The target is a HigA family addiction module antitoxin from Pseudomonas.

Target sequence: MSRIGMRPIHPGEILSEEFLKPLGMTTEALARSLNETEAEIGDVVSQQAGVSAGLAKKLSIQLNTTPEFWLNLQSSFDLRTAQIERG

Starting minibinder sequence: MSEEEEEKILKEMIIKLKEETKDLDLSNDEDLWEMLRIIIKYQIKRKKINGKEFEPYPELQDLINELEHIAFDQMIKNV

Predicted structure:
């Protein structure tokens, strides 16, 4: 049942729970390092906004991932969300 | 930390990453997310070894990229 009903996982949840929290990094510190506003990063972490291609590139450099990691998370979220809306 | 000590630690991470992911059932979404969490854990451990500077260790980075590709491809198939 969990496989069929697994909720979409937003890239902001991954950013907050799997990167910022273990690194002891605040959204303010991340925004500063990316030369982005705290509001923009906060919107992603609060799941009000997705990860754009531009942000994915900045995150990949700062957090040592590929840009594709973030884009794939966003695509997975979008596909799961669309699946739930269809069904 | 010496370059030799760093390389030994990174090689041990490759072994552990393979061990931690080999028994995951990728048809199970919870295991797929666990695989991503394990990958992220090793990215963070690698970053902490270099402090604020990070230089890719190609062999570890190649494995991480491969596992990411597998995980995301399977996530699409499971939708």
């Amino acid at each position: 049942m969990s496989r069929i009903g697994m909720r979409p996982i937003h890239p902001g949840e991954i950013l907050s729970e799997e990167f910022l929290k273990p690194l002891g990094m605040t959204t303010e510190a991340l925004a500063r390092s990316l030369n982005e506003t705290e509001a923009e990063i906060g919107d992603v972490v609060s799941q009000q906004a997705g990860v754009s291609a531009g942000l994915a590139k900045k995150l990949s450099i700062q957090l040592n991932t590929t840009p594709e990691f973030w884009l794939n998370l966003q695509s997975s979220f979008d596909l799961r969300t669309a699946q739930i809306e269809r069904g | 930390m010496s370059e030799e000590e760093e390389e030994k630690i990174l090689k041990e991470m490759i072994i552990k990453l393979k061990e931690e992911t080999k028994d995951l059932d990728l048809s199970n979404d919870e295991d797929l997310w666990e695989m991503l969490r394990i990958i992220i854990k090793y990215q963070i451990k690698r970053k902490k070894i270099n402090g604020k500077e990070f230089e890719p260790y190609p062999e570890l980075q190649d494995l991480i990229n491969e596992l990411e590709h597998i995980a995301f491809d399977q996530m699409i198939k499971n939708v």

Every structure here is computed, and every verdict on binding comes from a prediction about the interface rather than a measurement.

Q: Trial 1 makes the binder mutations p.Asn28Asp and p.Trp33Leu. Loop residue Asn28 has no lasting target contact, while Trp33, in helix 2, rests against target Met6, Ile9, Ile14 and Leu73. What happens?

A: Predicted affinity decreases sharply, so the starting design remains the incumbent, the best so far. Asp28 stays uninvolved, and Leu33 reaches only target Met6. A large, flat ring probably covers this hydrophobic patch better than leucine can, though the two mutations are not separated.

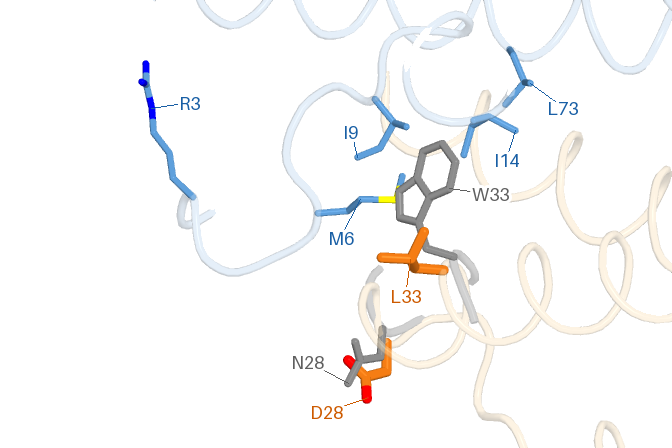
Binder p.Trp33Leu and p.Asn28Asp with target Arg3, Met6, Ile9, Ile14 and Leu73; old side chains are gray, new ones orange and target residues blue. Here and below, any dashes link polar atoms that lie close in one sampled model; only those that persist from model to model count as bonds in the text.

Q: Trial 2 tries p.Phe54Asp, replacing a binder loop ring that leans on target Asn64. How does it compare?

A: Predicted affinity is essentially unchanged, and the incumbent stays. Asp54 makes no regular contact, suggesting that the ring's touch on this polar residue contributes little.

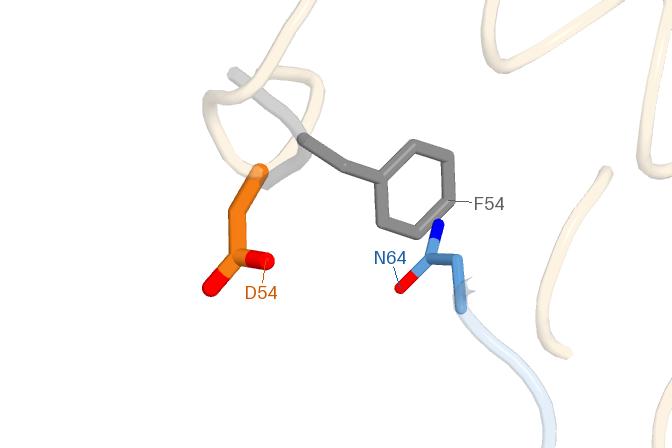
Binder p.Phe54Asp beside target Asn64.

Q: Trial 3 pairs p.Leu36Ser in helix 2 with p.Asn78Gln in helix 3. Leu36 grazes target Phe69 and Leu73, and Asn78 brushes target Arg80. What is the result?

A: The variant scores far below the incumbent and cannot be placed reliably on the target. Such light contacts hardly explain this. A small, polar serine may weaken the binder's own hydrophobic packing, but neither mutation is tested alone.

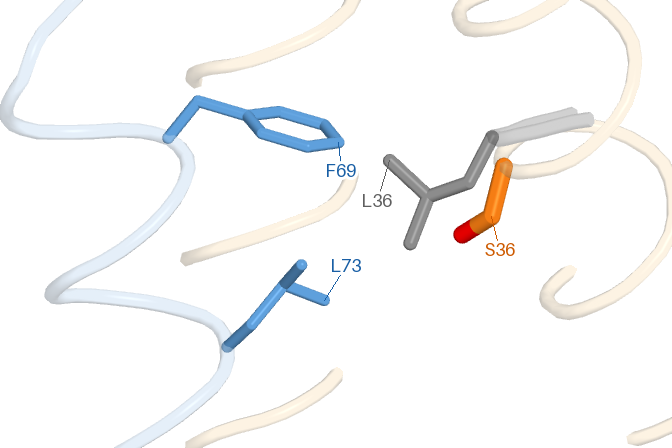
Binder p.Leu36Ser with target Phe69 and Leu73, the variant laid onto the earlier design's pose.

Q: Trial 4 makes p.Trp33Val alone, at the ring lying against target Met6, Ile9, Ile14 and Leu73. How does valine fare?

A: It gives a much poorer predicted binder and is dropped. Val33 still meets target Met6 and Ile9 but not Ile14 or Leu73. Hydrophobicity alone seems insufficient here, and a broad aromatic side chain likely matters.

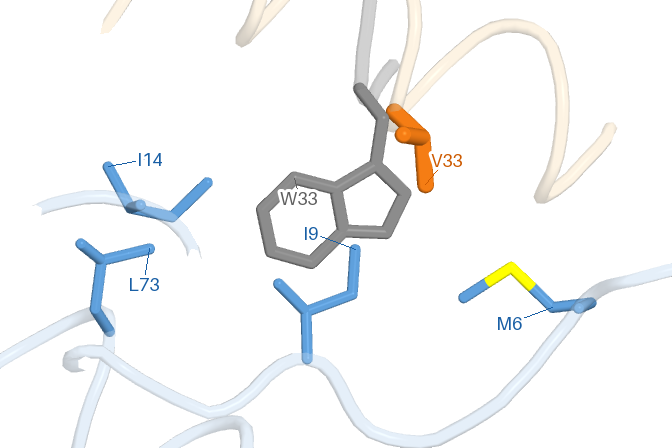
Binder p.Trp33Val with target Met6, Ile9, Ile14 and Leu73.

Q: Trial 5 combines p.Glu30Trp, p.Trp33Ile, p.Leu36Met and p.Ile40Phe along helix 2. Glu30 skims target Met6, Trp33 covers its hydrophobic patch, Leu36 grazes target Phe69 and Leu73, and Ile40 sits against target Glu18, Phe19 and Phe69. What follows?

A: Predicted affinity decreases steeply, and the set is discarded. No dependable pose emerges. Removing the ring at 33 is a plausible cause, as is crowding by Phe40, but the blame cannot be assigned.

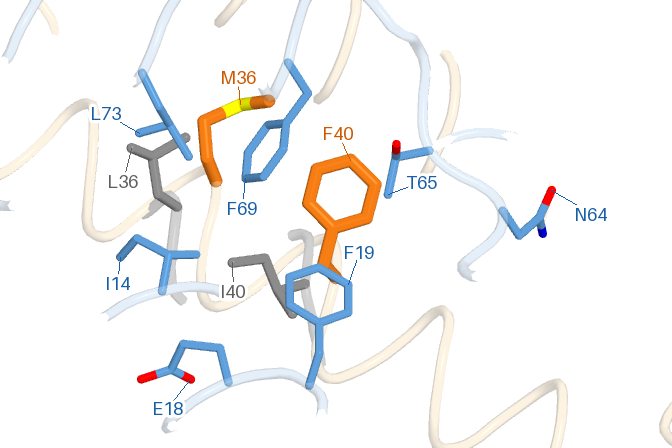
Binder p.Ile40Phe and p.Leu36Met with target Ile14, Glu18, Phe19, Asn64, Thr65, Phe69 and Leu73.

Q: Trial 6 makes p.Ile64Ala in helix 3, where the binder's isoleucine has no persistent target contact. What does it do?

A: The variant is a better predicted binder and becomes the incumbent. Ala64 does not engage the target either, so contacts cannot explain the gain. Alanine favors helices and may help the binder hold its shape.

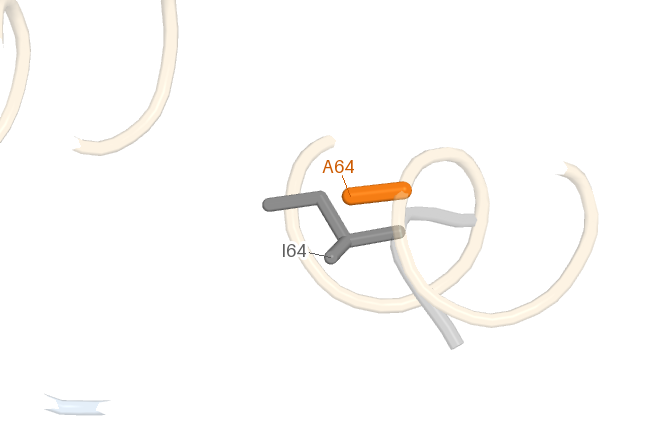
Binder p.Ile64Ala, with no target residue near enough to draw.

Q: Trial 7 adds p.Ile40Val and p.Glu68Ser. Binder Ile40 touches target Glu18, Phe19 and Phe69, and binder Glu68, in helix 3, also lies against that Phe69. Where does the pair land?

A: It scores far below the incumbent and is set aside. Val40 keeps the same partners, while Ser68 retains target Phe69 and adds a hydrogen bond to target Asn72. However, the binder shifts: its Trp33 loses target Ile14, and its Phe72 loses target Phe69 and Asn72. Shortening both side chains may reseat the helices at the expense of aromatic packing.

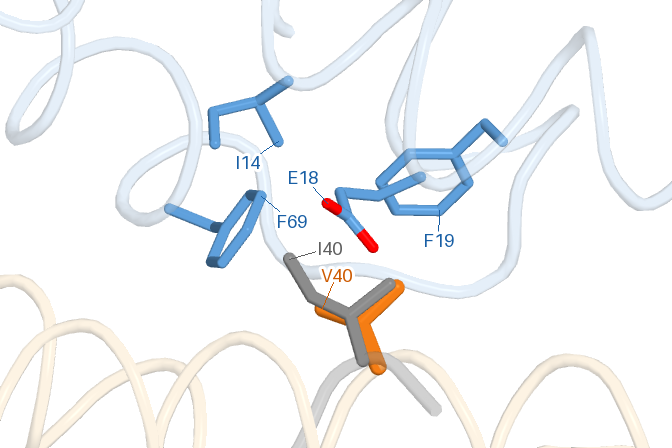
Binder p.Ile40Val with target Ile14, Glu18, Phe19 and Phe69.

Q: Trial 8 shortens a helix 2 side chain with p.Ile44Val. Ile44 nestles against target Phe19 and Leu23. What is the effect?

A: Predicted affinity increases, and Val44 is carried forward. It keeps both partners, and binder Lys48 now reaches target Leu23, although binder Ile76 loses target Leu79. A slightly smaller branched side chain may let this end of the helix settle more snugly.

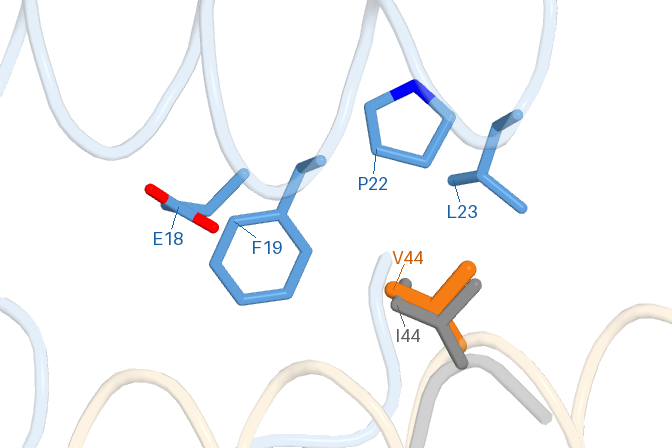
Binder p.Ile44Val with target Glu18, Phe19, Pro22 and Leu23.

Q: Trial 9 takes p.Glu68Ser by itself. In the incumbent, binder Glu68 lies against target Phe69 and hydrogen-bonds to its backbone. How does serine compare?

A: The variant is a poorer predicted binder and is not kept. Ser68 touches target Phe69 and bonds to target Asn72, but the pose moves again. Binder Phe72 loses target Phe69 and Asn72, and binder Lys47 loses its hydrogen bond to the target Gln62 backbone. Binder Arg37 gains a salt bridge with target Glu13 but approaches the like-charged target Arg7. In this background, the rearrangement seems to cost more than the new bonds repay.

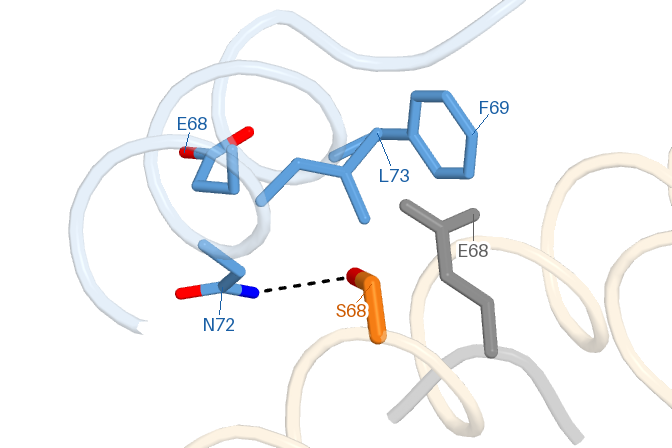
Binder p.Glu68Ser with target Glu68, Phe69, Asn72 and Leu73, the old binder laid onto the new pose.

Q: Trial 10 brings together p.Trp33Met, p.Lys48Ile, p.Gln61Thr and p.Phe72Ser. Trp33 covers its usual patch, Lys48 touches target Leu23 and bonds to the target Pro22 backbone, and Gln61 brushes target Asn64. Binder Phe72, in helix 3, presses on target Phe69, Asn72 and Leu73. What comes of this?

A: Predicted affinity decreases greatly, leaving the incumbent in place. The variant finds no trustworthy position on the target. Losing both rings probably strips away much of the hydrophobic interface, though the other mutations may contribute.

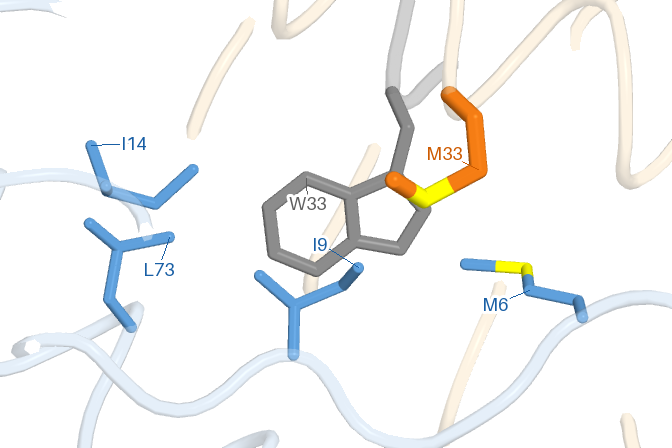
Binder p.Trp33Met with target Met6, Ile9, Ile14 and Leu73.

Q: Trial 11 introduces p.Pro56Lys and p.Gln61Lys. Loop residue Pro56 has no regular target partner, and Gln61, in helix 3, only brushes target Asn64. How do the lysines fare?

A: The pair scores above the incumbent and replaces it. Neither lysine holds a target contact, so the interface offers no explanation. Altered loop flexibility or surface charge could be responsible.

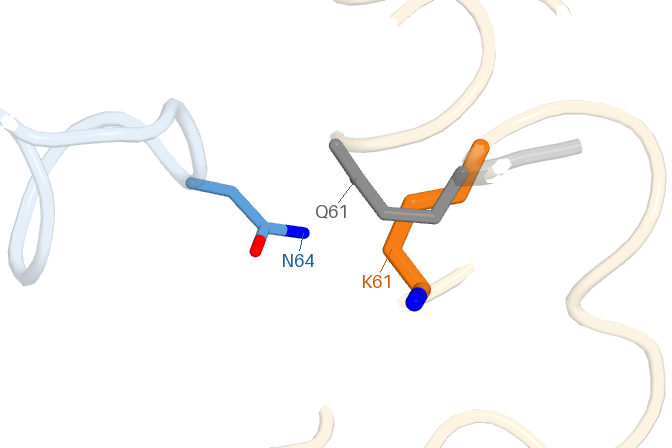
Binder p.Gln61Lys beside target Asn64.

Q: Trial 12 makes p.Trp33Val, p.Phe72Thr, p.Met75Gln and p.Val79Leu. The two rings meet the target around its Leu73, Met75 grazes target Ser76, and Val79, at the binder's tip, touches target Leu79 and Gln83. What is the verdict?

A: This is a far poorer predicted binder, and it is dropped. Its placement is too uncertain to read contacts from. Val33 alone was very costly in trial 4 and may account for much of the loss.

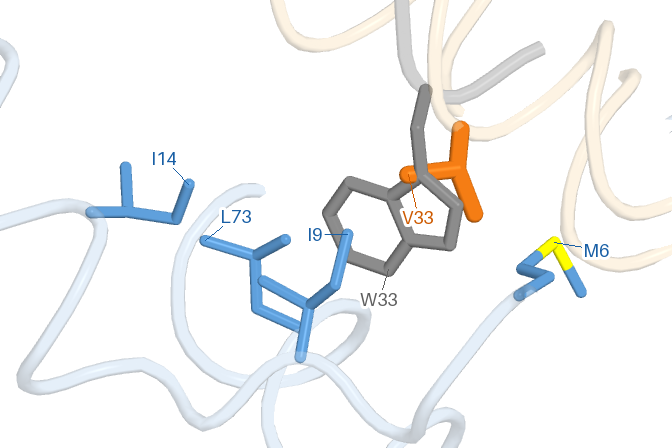
Binder p.Trp33Val with target Met6, Ile9, Ile14 and Leu73.

Q: Trial 13 places a ring in helix 2 with p.Gln43Phe. In the incumbent, Gln43 has no sustained target contact. What changes?

A: Predicted affinity decreases heavily, so Gln43 stays. Phe43 meets target Phe19 and Thr65, and binder Ile76 and Val79 gain contacts, while binder Lys47 loses target Leu63. The contacts do not clearly explain so large a drop, but the ring may fit awkwardly beside the target's polar Asn64 and Thr65.

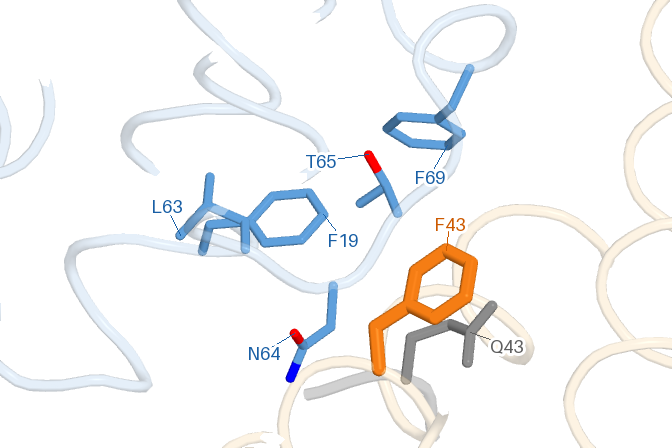
Binder p.Gln43Phe with target Phe19, Leu63, Asn64, Thr65 and Phe69.

Q: Trial 14 tests p.His69Lys in helix 3, where the histidine has no stable target partner. How does it score?

A: It comes out about level with the incumbent and is not adopted. Lys69 also stays clear of the target, which probably explains the indifference.

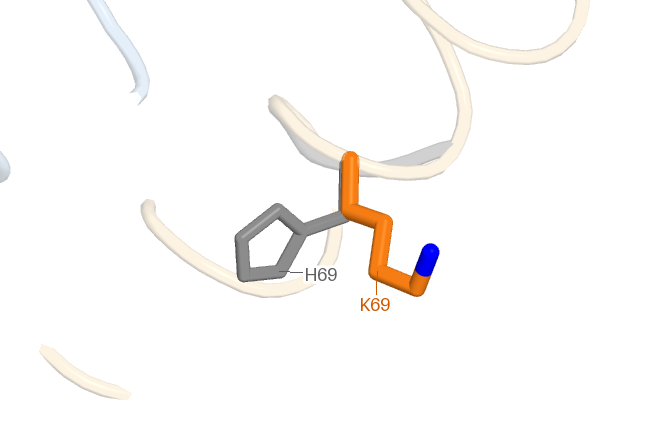
Binder p.His69Lys, with no target residue near enough to draw.

Q: Trial 15 combines p.Trp33Tyr, p.Tyr57Phe, p.Glu68Ser and p.Ile76Lys. Trp33 touches target Met6, Ile9, Ile14 and Leu73, and loop residue Tyr57 has no steady partner. Glu68 rests on target Phe69, and Ile76 skims target Leu79. What results?

A: Predicted affinity increases, and all four mutations enter the incumbent. Tyr33 gives up target Ile14 and Leu73 but keeps Met6 and Ile9 and hydrogen-bonds to target Ser76. Phe57 remains uninvolved, while Ser68 and Lys76 only graze the old partners. Binder Met75 and Val79 pick up contacts with target Arg80. Tyrosine plausibly suits this spot by pairing a flat ring with a hydroxyl, but no mutation can be credited alone. Ser68, harmful in trial 9, is apparently tolerated or outweighed here.

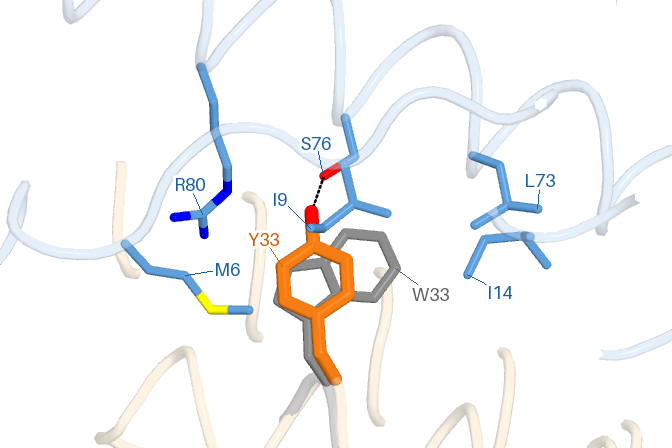
Binder p.Trp33Tyr with target Met6, Ile9, Ile14, Leu73, Ser76 and Arg80.

Q: Trial 16 makes p.Val44Ala, p.Arg46Lys, p.Lys47Leu and p.Asn78Gln. Val44 touches target Phe19 and Leu23, and Arg46 bonds to the target Asn64 backbone. Lys47 lies along target Leu23, Leu63 and Asn64 and bonds to the target Gln62 backbone, while Asn78 brushes target Arg80. How does the set do?

A: It scores far below the incumbent and is rejected. Ala44 and Leu47 keep only target Leu23, Lys46 loses its hold, and Gln78 merely grazes target Arg3 and Gln83. The pose shifts, breaking the salt bridge from binder Asp29 to target Arg80 and pulling binder Phe72 off target Phe69 and Asn72. Lost packing and backbone bonds together probably unmoor this end of helix 2.

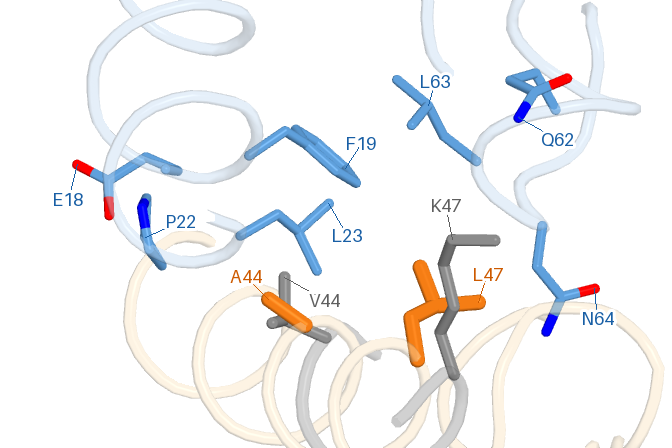
Binder p.Lys47Leu and p.Val44Ala with target Glu18, Phe19, Pro22, Leu23, Gln62, Leu63 and Asn64.

The best design overall comes from trial 15. It carries p.Trp33Tyr, p.Ile44Val, p.Pro56Lys, p.Tyr57Phe, p.Gln61Lys, p.Ile64Ala, p.Glu68Ser and p.Ile76Lys, and is a far better predicted binder than the start, with a confidently modelled interface.

Final sequence: MSEEEEEKILKEMIIKLKEETKDLDLSNDEDLYEMLRIIIKYQVKRKKINGKEFEKFPELKDLANELSHIAFDQMKKNV

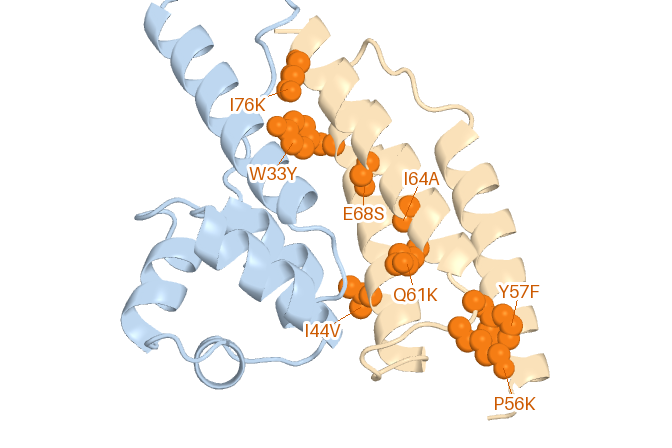
The whole final complex, target pale blue and binder pale orange, with side chains that differ from the start as orange spheres.

Q: What does this target want from a binder?

A: The predictions favor an aromatic residue at binder position 33, over target Met6 and Ile9, with tyrosine also reaching target Ser76. They favor branched hydrophobic side chains against target Phe19, namely Ile40 and Val44, and the Phe72 ring against target Phe69, Asn72 and Leu73. At the edges, the best model uses Asp29 to pair with target Arg80, and the long, basic Arg46, Lys47 and Lys48 to bond with the target backbone at Asn64, Gln62 and Pro22. Support for positions 40, 46 to 48 and 72 comes only from modelled contacts and combined mutations, and Asp29 is never varied.

The predictions disfavor nonaromatic replacements at 33, phenylalanine at 43, and changes that pull binder Phe72 off its partners. Extra contacts do not guarantee higher predicted affinity, while mutations without any, such as p.Ile64Ala, can raise it.